The target is the 50S ribosomal protein L7ae-like protein from Alkalibaculum sporogenes.

Target sequence: MLSMEKDKFLKFLGLCKKSGKLISGDYSVEKSIFNNRTKLLIIAEDSSADKVQKYTQLSSSYNIELITCLSKEELGCAIGRNVCAIIGITDINQKNKLLSLYQ

Starting minibinder sequence: QSRRERLAELVRELAERTGSPREARMAVNNVRTLYRYIRREYARRGRADELSEPVAARAIREHARAAGNPMLQRGPVDDEFLLRVIRALQ

Here is the predicted structure of the unmutated complex.
């Protein structure tokens, strides 16, 4: 059931990347958070303890919604990388679309 | 009733308490993220049967305290509500 929403979610992540509204990787996402550009955080389900602690804290401190879904491999593949643990979305409309697919 | 529907009801309830749907979503999603991590760690260590709702709630609070997560330390999620969210995530 959620498999069909998973495919739509992954496809839309690819579109977010192509539009220049997707930031990936620890350093870049952190910088985007500090510059108040990140509107949504996506963390892979298999992320390390340190990343889970870090991004839940940053989500809370900066009032940025955080969702957990998919594997590092799945997220990476969707955006043209081998693996990716952390993604930031910088566009409100794309955030809202991803949240609707995340449910 | 599906997990999604149960979580949506809890978000609506918390939103009514706080007047902030955004804060309610953020709080529940933070619990969801921490719970998934904690469940994975217990399973990886062969201790899945030890992760009762109260044990999970305590682990979530400990992680929030260690990380300095104000939403889960001083936010609107009291212990009873936290247990209800964990139950819905089962």
């Amino acid at each position: 059931m959620l498999s069909m929403e998973k495919d739509k979610f992954l496809k839309f992540l690819g579109l977010c990347k192509k539009s220049g509204k997707l930031i990936s990787g620890d350093y870049s996402v952190e910088k985007s958070i500090f510059n108040n550009r990140t509107k949504l955080l996506i963390i892979a389900e298999d992320s390390s303890a340190d990343k889970v602690q870090k991004y839940t804290q940053l989500s809370s401190s900066y009032n940025i919604e955080l969702i957990t879904c998919l594997s590092k491999e799945e997220l990476g593949c969707a955006i043209g990388r081998n693996v990716c643990a952390i993604i930031g979305i910088t566009d409100i409309n794309q955030k809202n679309k991803l949240l609707s697919l995340y449910q | 009733q599906s997990r999604r529907e149960r979580l949506a009801e809890l978000v609506r309830e918390l939103a009514e308490r706080t007047g902030s749907p955004r804060e309610a979503r953020m709080a529940v999603n933070n619990v969801r993220t921490l719970y998934r991590y904690i469940r994975r760690e217990y399973a990886r260590r062969g201790r899945a049967d030890e992760l009762s709702e109260p044990v999970a709630a305590r682990a979530i609070r400990e992680h929030a305290r260690a990380a300095g997560n104000p939403m889960l330390q001083r936010g609107p999620v009291d212990d009873e509500f936290l247990l209800r969210v964990i139950r819905a995530l089962q």

All structures and changes in binding described here come from prediction, not measurement.

## Mutant 1: H63M

H63, in the binder's third helix, hydrogen-bonds to target Q53. With methionine in its place, the design ranks higher, and H63M enters the baseline. M63 rests against Q53 instead of making that side-chain bond. A flexible, nonpolar side chain probably suits this part of the target helix better than a polar ring.

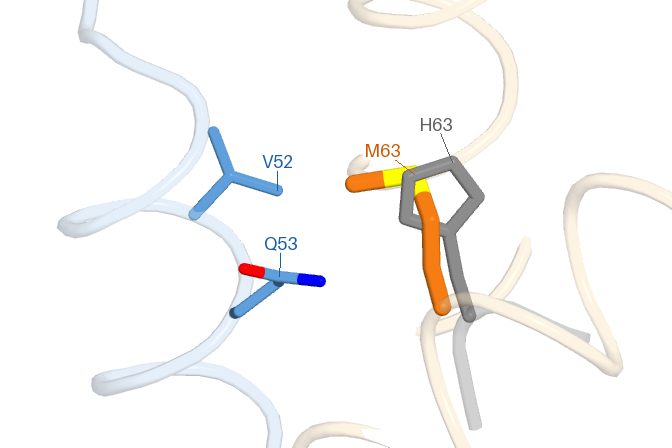
H63M beside target V52 and Q53, with the old side chain in gray, the new one in orange and the target's residues in blue. Throughout, dashed lines are the polar contacts of just the one model drawn; the text follows the consensus of the predictions, so the two can differ.

## Mutant 2: R4K

In the binder's first helix, R4 lies against target Q103 and hydrogen-bonds to its backbone. Changing it to lysine leaves the ranking about level, so the baseline keeps R4. K4 retains the contact but loses the hydrogen bond, which suggests that this bond to the target's last residue contributes little.

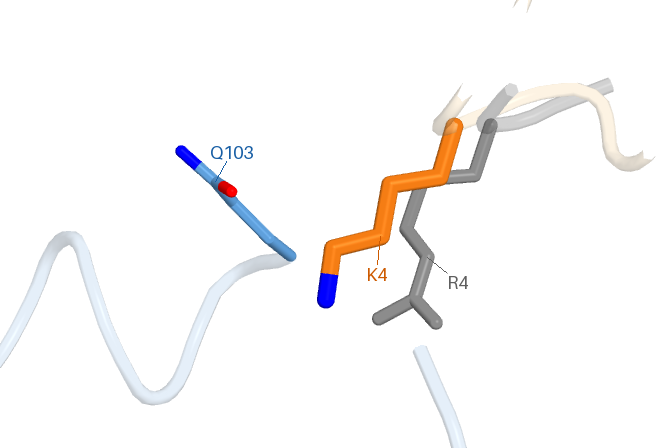
R4K next to target Q103.

## Mutant 3: R22D/R36V/G68A

Two of these edits fall in the binder's second helix. R22 touches target N63, hydrogen-bonds to its backbone and sits near the like charge of target K95. R36 forms a salt bridge with target E45 and a hydrogen bond to the backbone of target T68. G68, in a binder loop, only grazes target Q57.

The modelled interaction gets much stronger, and all three edits are carried forward. D22 has no lasting target contact, V36 fits against E45 and T68, and A68 still only grazes Q57. Binder R25 now leans on target E65, while binder T33 loses its hydrogen bond to T68. Relief of the repulsion near K95 and compact packing by valine are both plausible causes, but the edits cannot be credited separately.

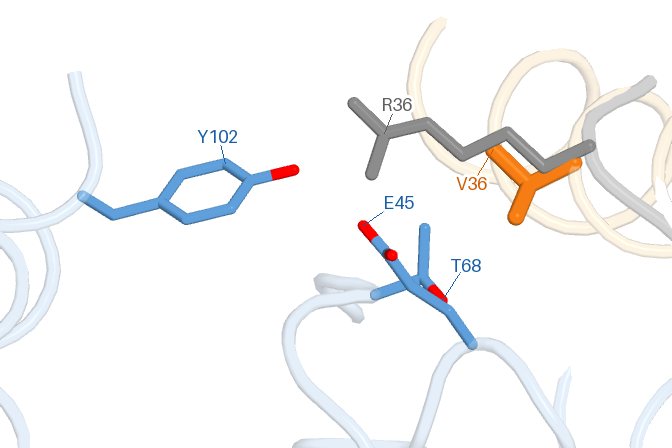
R36V with target E45, T68 and Y102.

## Mutant 4: N29T/M63S

Binder N29, in the second helix, hydrogen-bonds to target E65. Binder M63 covers target A49 and Q53 and makes a backbone hydrogen bond to Q53. The double mutant comes out far behind in the prediction and is dropped.

T29 keeps the bond to E65 and adds packing with target E65 and I67, but S63 makes no consistent contact. Binder N30 and T33 also lose touch with target T56, and L34 with V52. Serine may be too short to fill methionine's space, although N29T could share the blame.

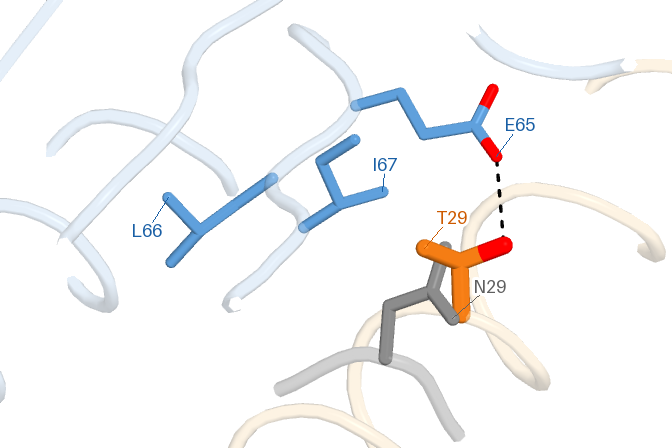
N29T alongside target E65, L66 and I67.

## Mutant 5: Y37W/R40K

Further along the binder's second helix, Y37 lies across target S48, A49 and V52, and R40 rests on target D46. This pair of edits ranks lower, leaving the baseline unchanged.

W37 keeps A49 and V52 and hydrogen-bonds to the backbone of target S47, while K40 shifts to target E45. Binder L34 loses contact with V52. The larger ring may disturb nearby packing, or lysine may replace arginine poorly despite having the same charge.

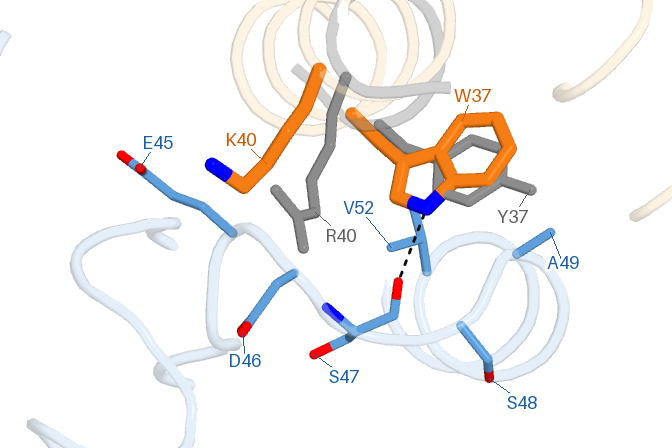
Y37W and R40K with target residues E45 to A49 and V52.

## Mutant 6: M26N

M26, in the binder's second helix, lies along the target loop formed by N63, I64 and E65. The asparagine mutant is predicted to bind better and becomes the baseline. N26 exchanges that broad contact for a hydrogen bond to target N63. A short amide seems to match this largely polar loop better than a long hydrophobic chain.

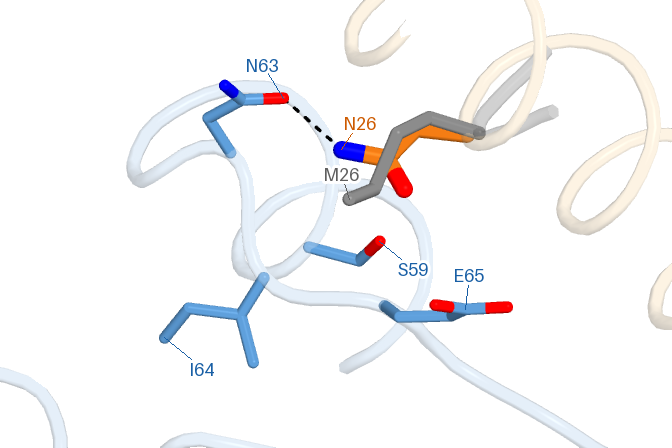
M26N near target S59, N63, I64 and E65.

## Mutant 7: T18L/T33A

T18, in the binder's first helix, has no regular contact with the target. T33, in the second, presses against target T56, L66 and T68. Together the edits come out ahead in the prediction, and both are kept.

L18 likewise makes no lasting contact, and A33 only brushes V52, T56, L66 and T68. Target E65 loses its salt bridge and packing with binder R25 and its hydrogen bond with binder N29. The contacts do not explain the gain. Alanine may ease a tight fit, or both new residues may stabilize their helices, since each favors helix more than threonine does.

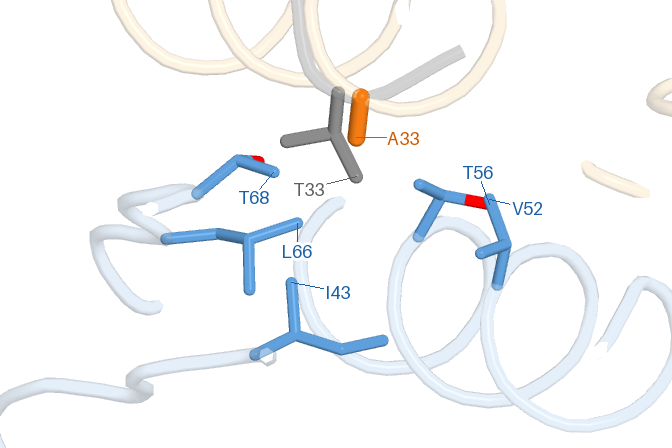
T33A with target I43, V52, T56, L66 and T68.

## Mutant 8: A66R

Binder A66, in the third helix, is at the very edge of contact with target Q53. Arginine makes no appreciable difference to the prediction, and alanine stays. R66 is just as marginal a neighbor of Q53. Binder R25 regains its salt bridge to target E65, while binder N69 stops touching target Q57. Position 66 appears too peripheral for the extra length and charge to matter.

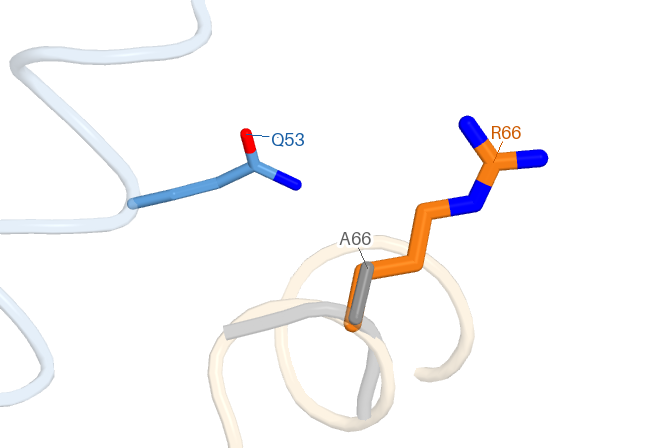
A66R beside target Q53.

## Mutant 9: Y37K

This edit replaces the binder tyrosine that covers target S48, A49 and V52. The mutant ranks far lower and is discarded. Its placement on the target is too uncertain to assign new contacts. A flat ring probably shields the small nonpolar patch at A49 and V52 in a way that a thin, charged lysine cannot. Because R40 is unchanged here, the loss can be traced to position 37.

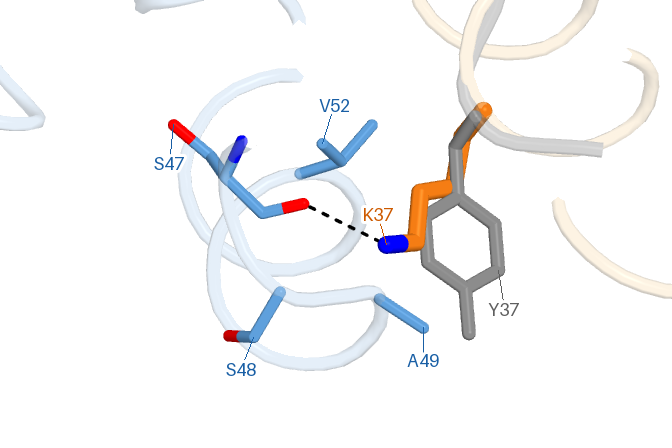
Y37K with target S47, S48, A49 and V52.

## Mutant 10: E23F/A33D

Both positions are in the binder's second helix. E23 skims target N63, and A33 lightly meets target V52, T56, L66 and T68. Predicted binding is much worse, so neither edit is retained. No reliable arrangement of the complex emerges. Aspartate would put a charge close to valine and leucine, a likely penalty where neutral threonine and alanine are both accepted. An effect of E23F cannot be excluded.

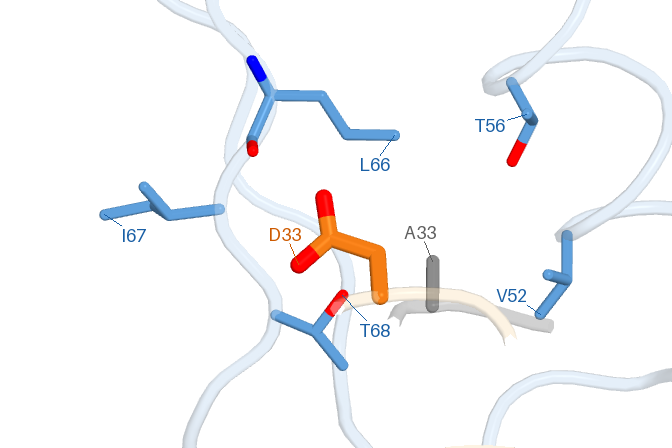
A33D among target V52, T56, L66, I67 and T68.

## Mutant 11: R40P

Binder R40 sits against the acidic target loop at D46. With proline here, the modelled interaction gets much weaker, and the baseline keeps arginine. P40 makes no sustained contact, and a new contact between binder R25 and target E65 does not compensate. Proline lacks arginine's reach and charge, and with no backbone amide hydrogen it may also distort the helix carrying V36 and Y37.

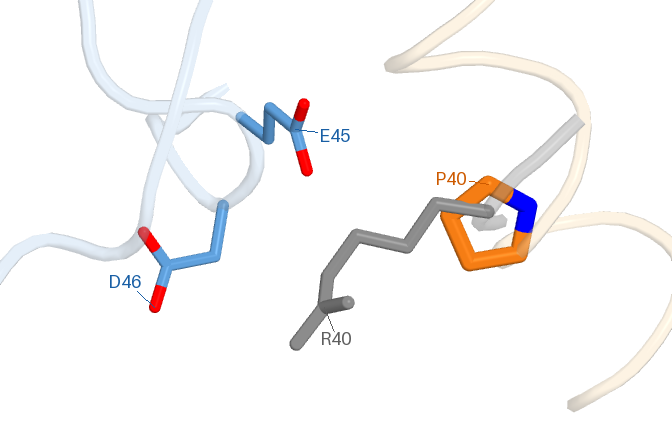
R40P near target E45 and D46.

## Mutant 12: N30L

N30, in the binder's second helix, nestles against target T56. The leucine mutant falls far behind in the prediction and is set aside.

L30 still touches T56, but its neighbors suffer. Binder N26 loses its hydrogen bond to target N63, N29 loses one to the backbone of target L66, and L34 leaves target V52. Salt bridges form from binder R4 to target E5 and from R25 to target E65, though R25 also nears the like charge of K95. Leucine is similar in shape to asparagine but bulkier and nonpolar, and it probably upsets the seating of the helix.

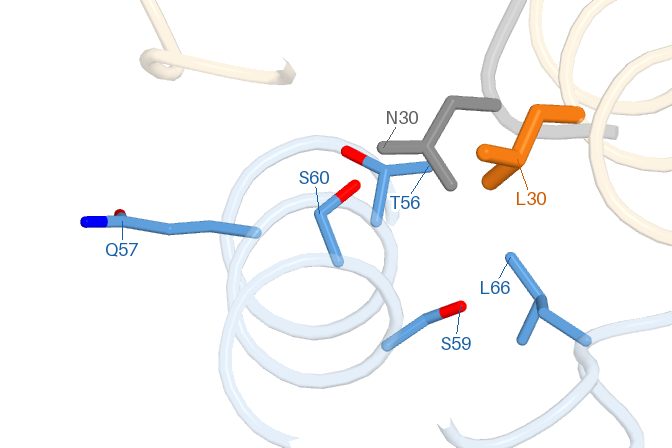
N30L with target T56, Q57, S59, S60 and L66.

## Mutant 13: A68L

Binder loop residue A68 makes only glancing contact with target Q57. Leucine ranks about the same and is not adopted. L68 is no more engaged with Q57, so the added bulk seems to find nothing to cover. Binder N69 loses contact with Q57, and both N69 and M71 lose hydrogen bonds to target S60, with little net effect.

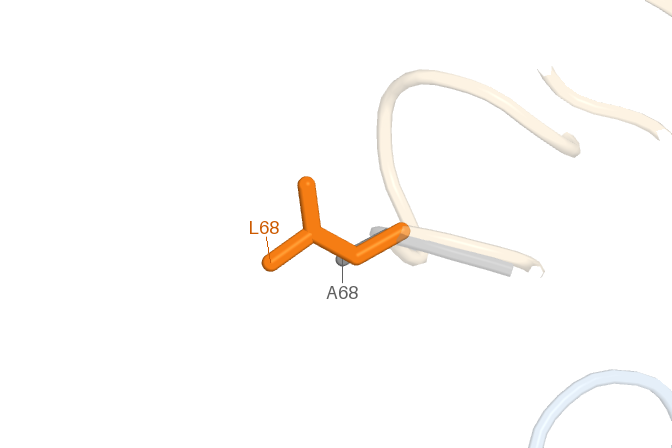
A68L, with no target residue close enough to be drawn.

## Mutant 14: P70L

In the same binder loop, P70 sits against target S60. Leucine at this position is predicted to bind far worse, so proline remains. The model cannot place the mutant with confidence. Proline restricts the backbone, and it may hold the loop in a shape that fits the target helix, which a flexible side chain would not do.

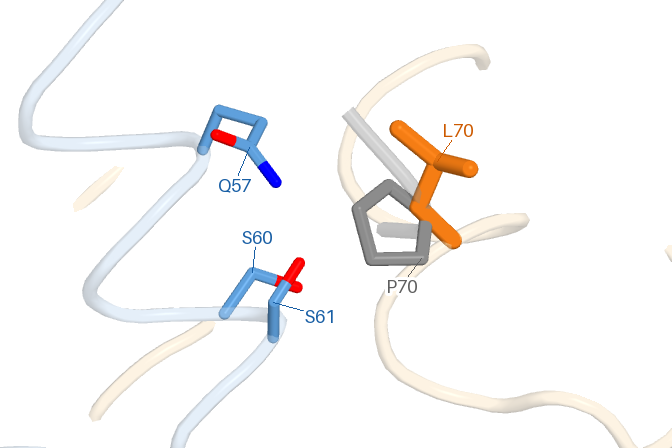
P70L laid onto the earlier design's pose, with target Q57, S60 and S61.

## Mutant 15: N26V/P70E

These edits replace binder N26, which hydrogen-bonds to target N63, and binder P70, which contacts target S60. The mutant ranks much lower and is not carried forward.

V26 has only a slight contact with S60, and E70 has no dependable one. Binder L34 loses target V52, and binder M63 loses target A49 and its backbone bond to Q53, suggesting a shifted binder. Valine cannot make asparagine's side-chain hydrogen bond, but P70L shows that replacing the proline could be enough to explain the loss.

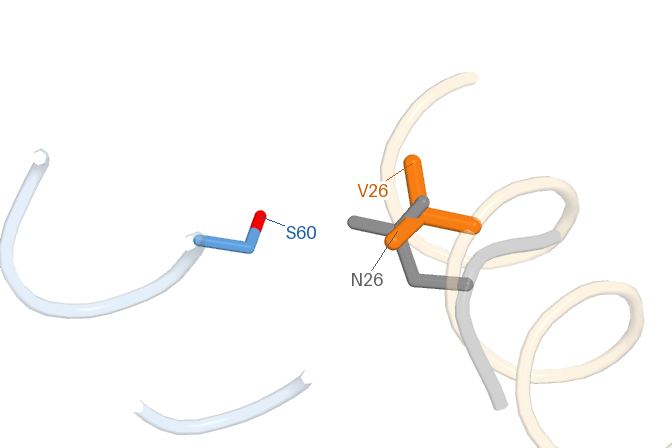
N26V near target S60, with the old binder laid onto the new pose.

## Mutant 16: N29L/N30F/P70R

Binder N29 hydrogen-bonds to the backbone of target L66, N30 touches target T56, and P70 touches target S60. The modelled interaction is far weaker with the three edits, and the baseline stands. The predicted complex is too uncertain to read contacts from. The result agrees with the single edits at positions 30 and 70, so it says little about N29L itself.

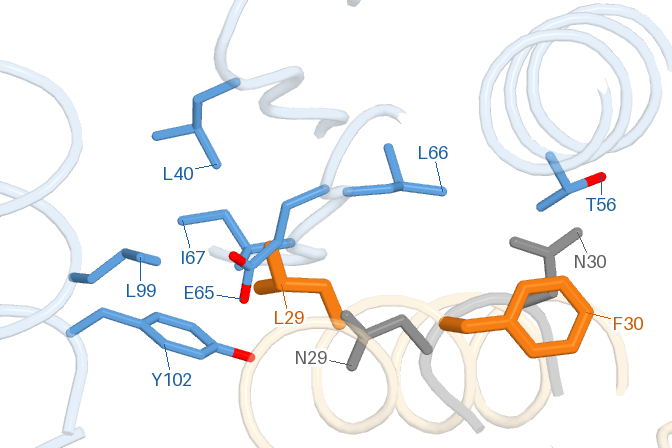
N29L and N30F laid onto the earlier design's pose, with target L40, T56, E65, L66, I67, L99 and Y102.

## Mutant 17: R25G

R25, in the binder's second helix, has only a faint contact with target E65 in the baseline. Removing its side chain leaves predicted binding essentially unchanged, and R25 is retained. G25 makes no persistent contact. The salt bridge to E65 that comes and goes among earlier mutants therefore seems dispensable.

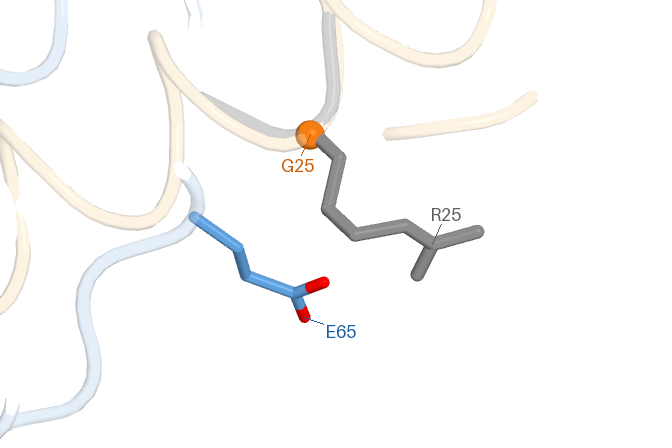
R25G next to target E65.

## The resulting design

The best design overall is mutant 7, carrying T18L/R22D/M26N/T33A/R36V/H63M/G68A. It ranks far higher than the starting binder, and its interface is predicted with confidence.

Final sequence: QSRRERLAELVRELAERLGSPDEARNAVNNVRALYVYIRREYARRGRADELSEPVAARAIREMARAAANPMLQRGPVDDEFLLRVIRALQ

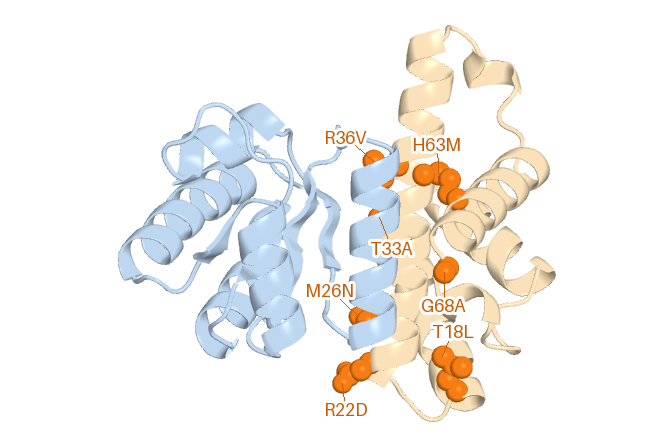
The whole final complex, with the target in pale blue, the binder in pale orange and the side chains that differ from the start as orange spheres.

## What the predictions favor

The binder's second helix carries most of the interface, supported by the third helix and the loop at N69 to M71. The predictions favor tyrosine at binder position 37 over target A49 and V52, with L34 also on V52, and methionine at 63 against target A49 and Q53. They favor asparagine at 26 to hydrogen-bond with target N63, asparagine at 30 against T56, arginine at 40 beside D46, and proline at 70 against S60. Binder N29 and R32 add hydrogen bonds to target L66 and Y102, though neither was changed on its own.

A small neutral residue at binder position 33, valine at 36 and removal of the positive charge at 22 are also favored, but only as parts of combined edits. Positions 4, 25, 66 and 68 tolerate the substitutions tried without gaining from them.

The clearest things to avoid are lysine at 37, leucine at 30, proline at 40 and loss of the proline at 70. Combined edits also warn against a negative charge at 33 and a very short side chain at 63. Overall, the predictions reward a close fit along the target helix from A49 to S60 more consistently than they reward additional salt bridges.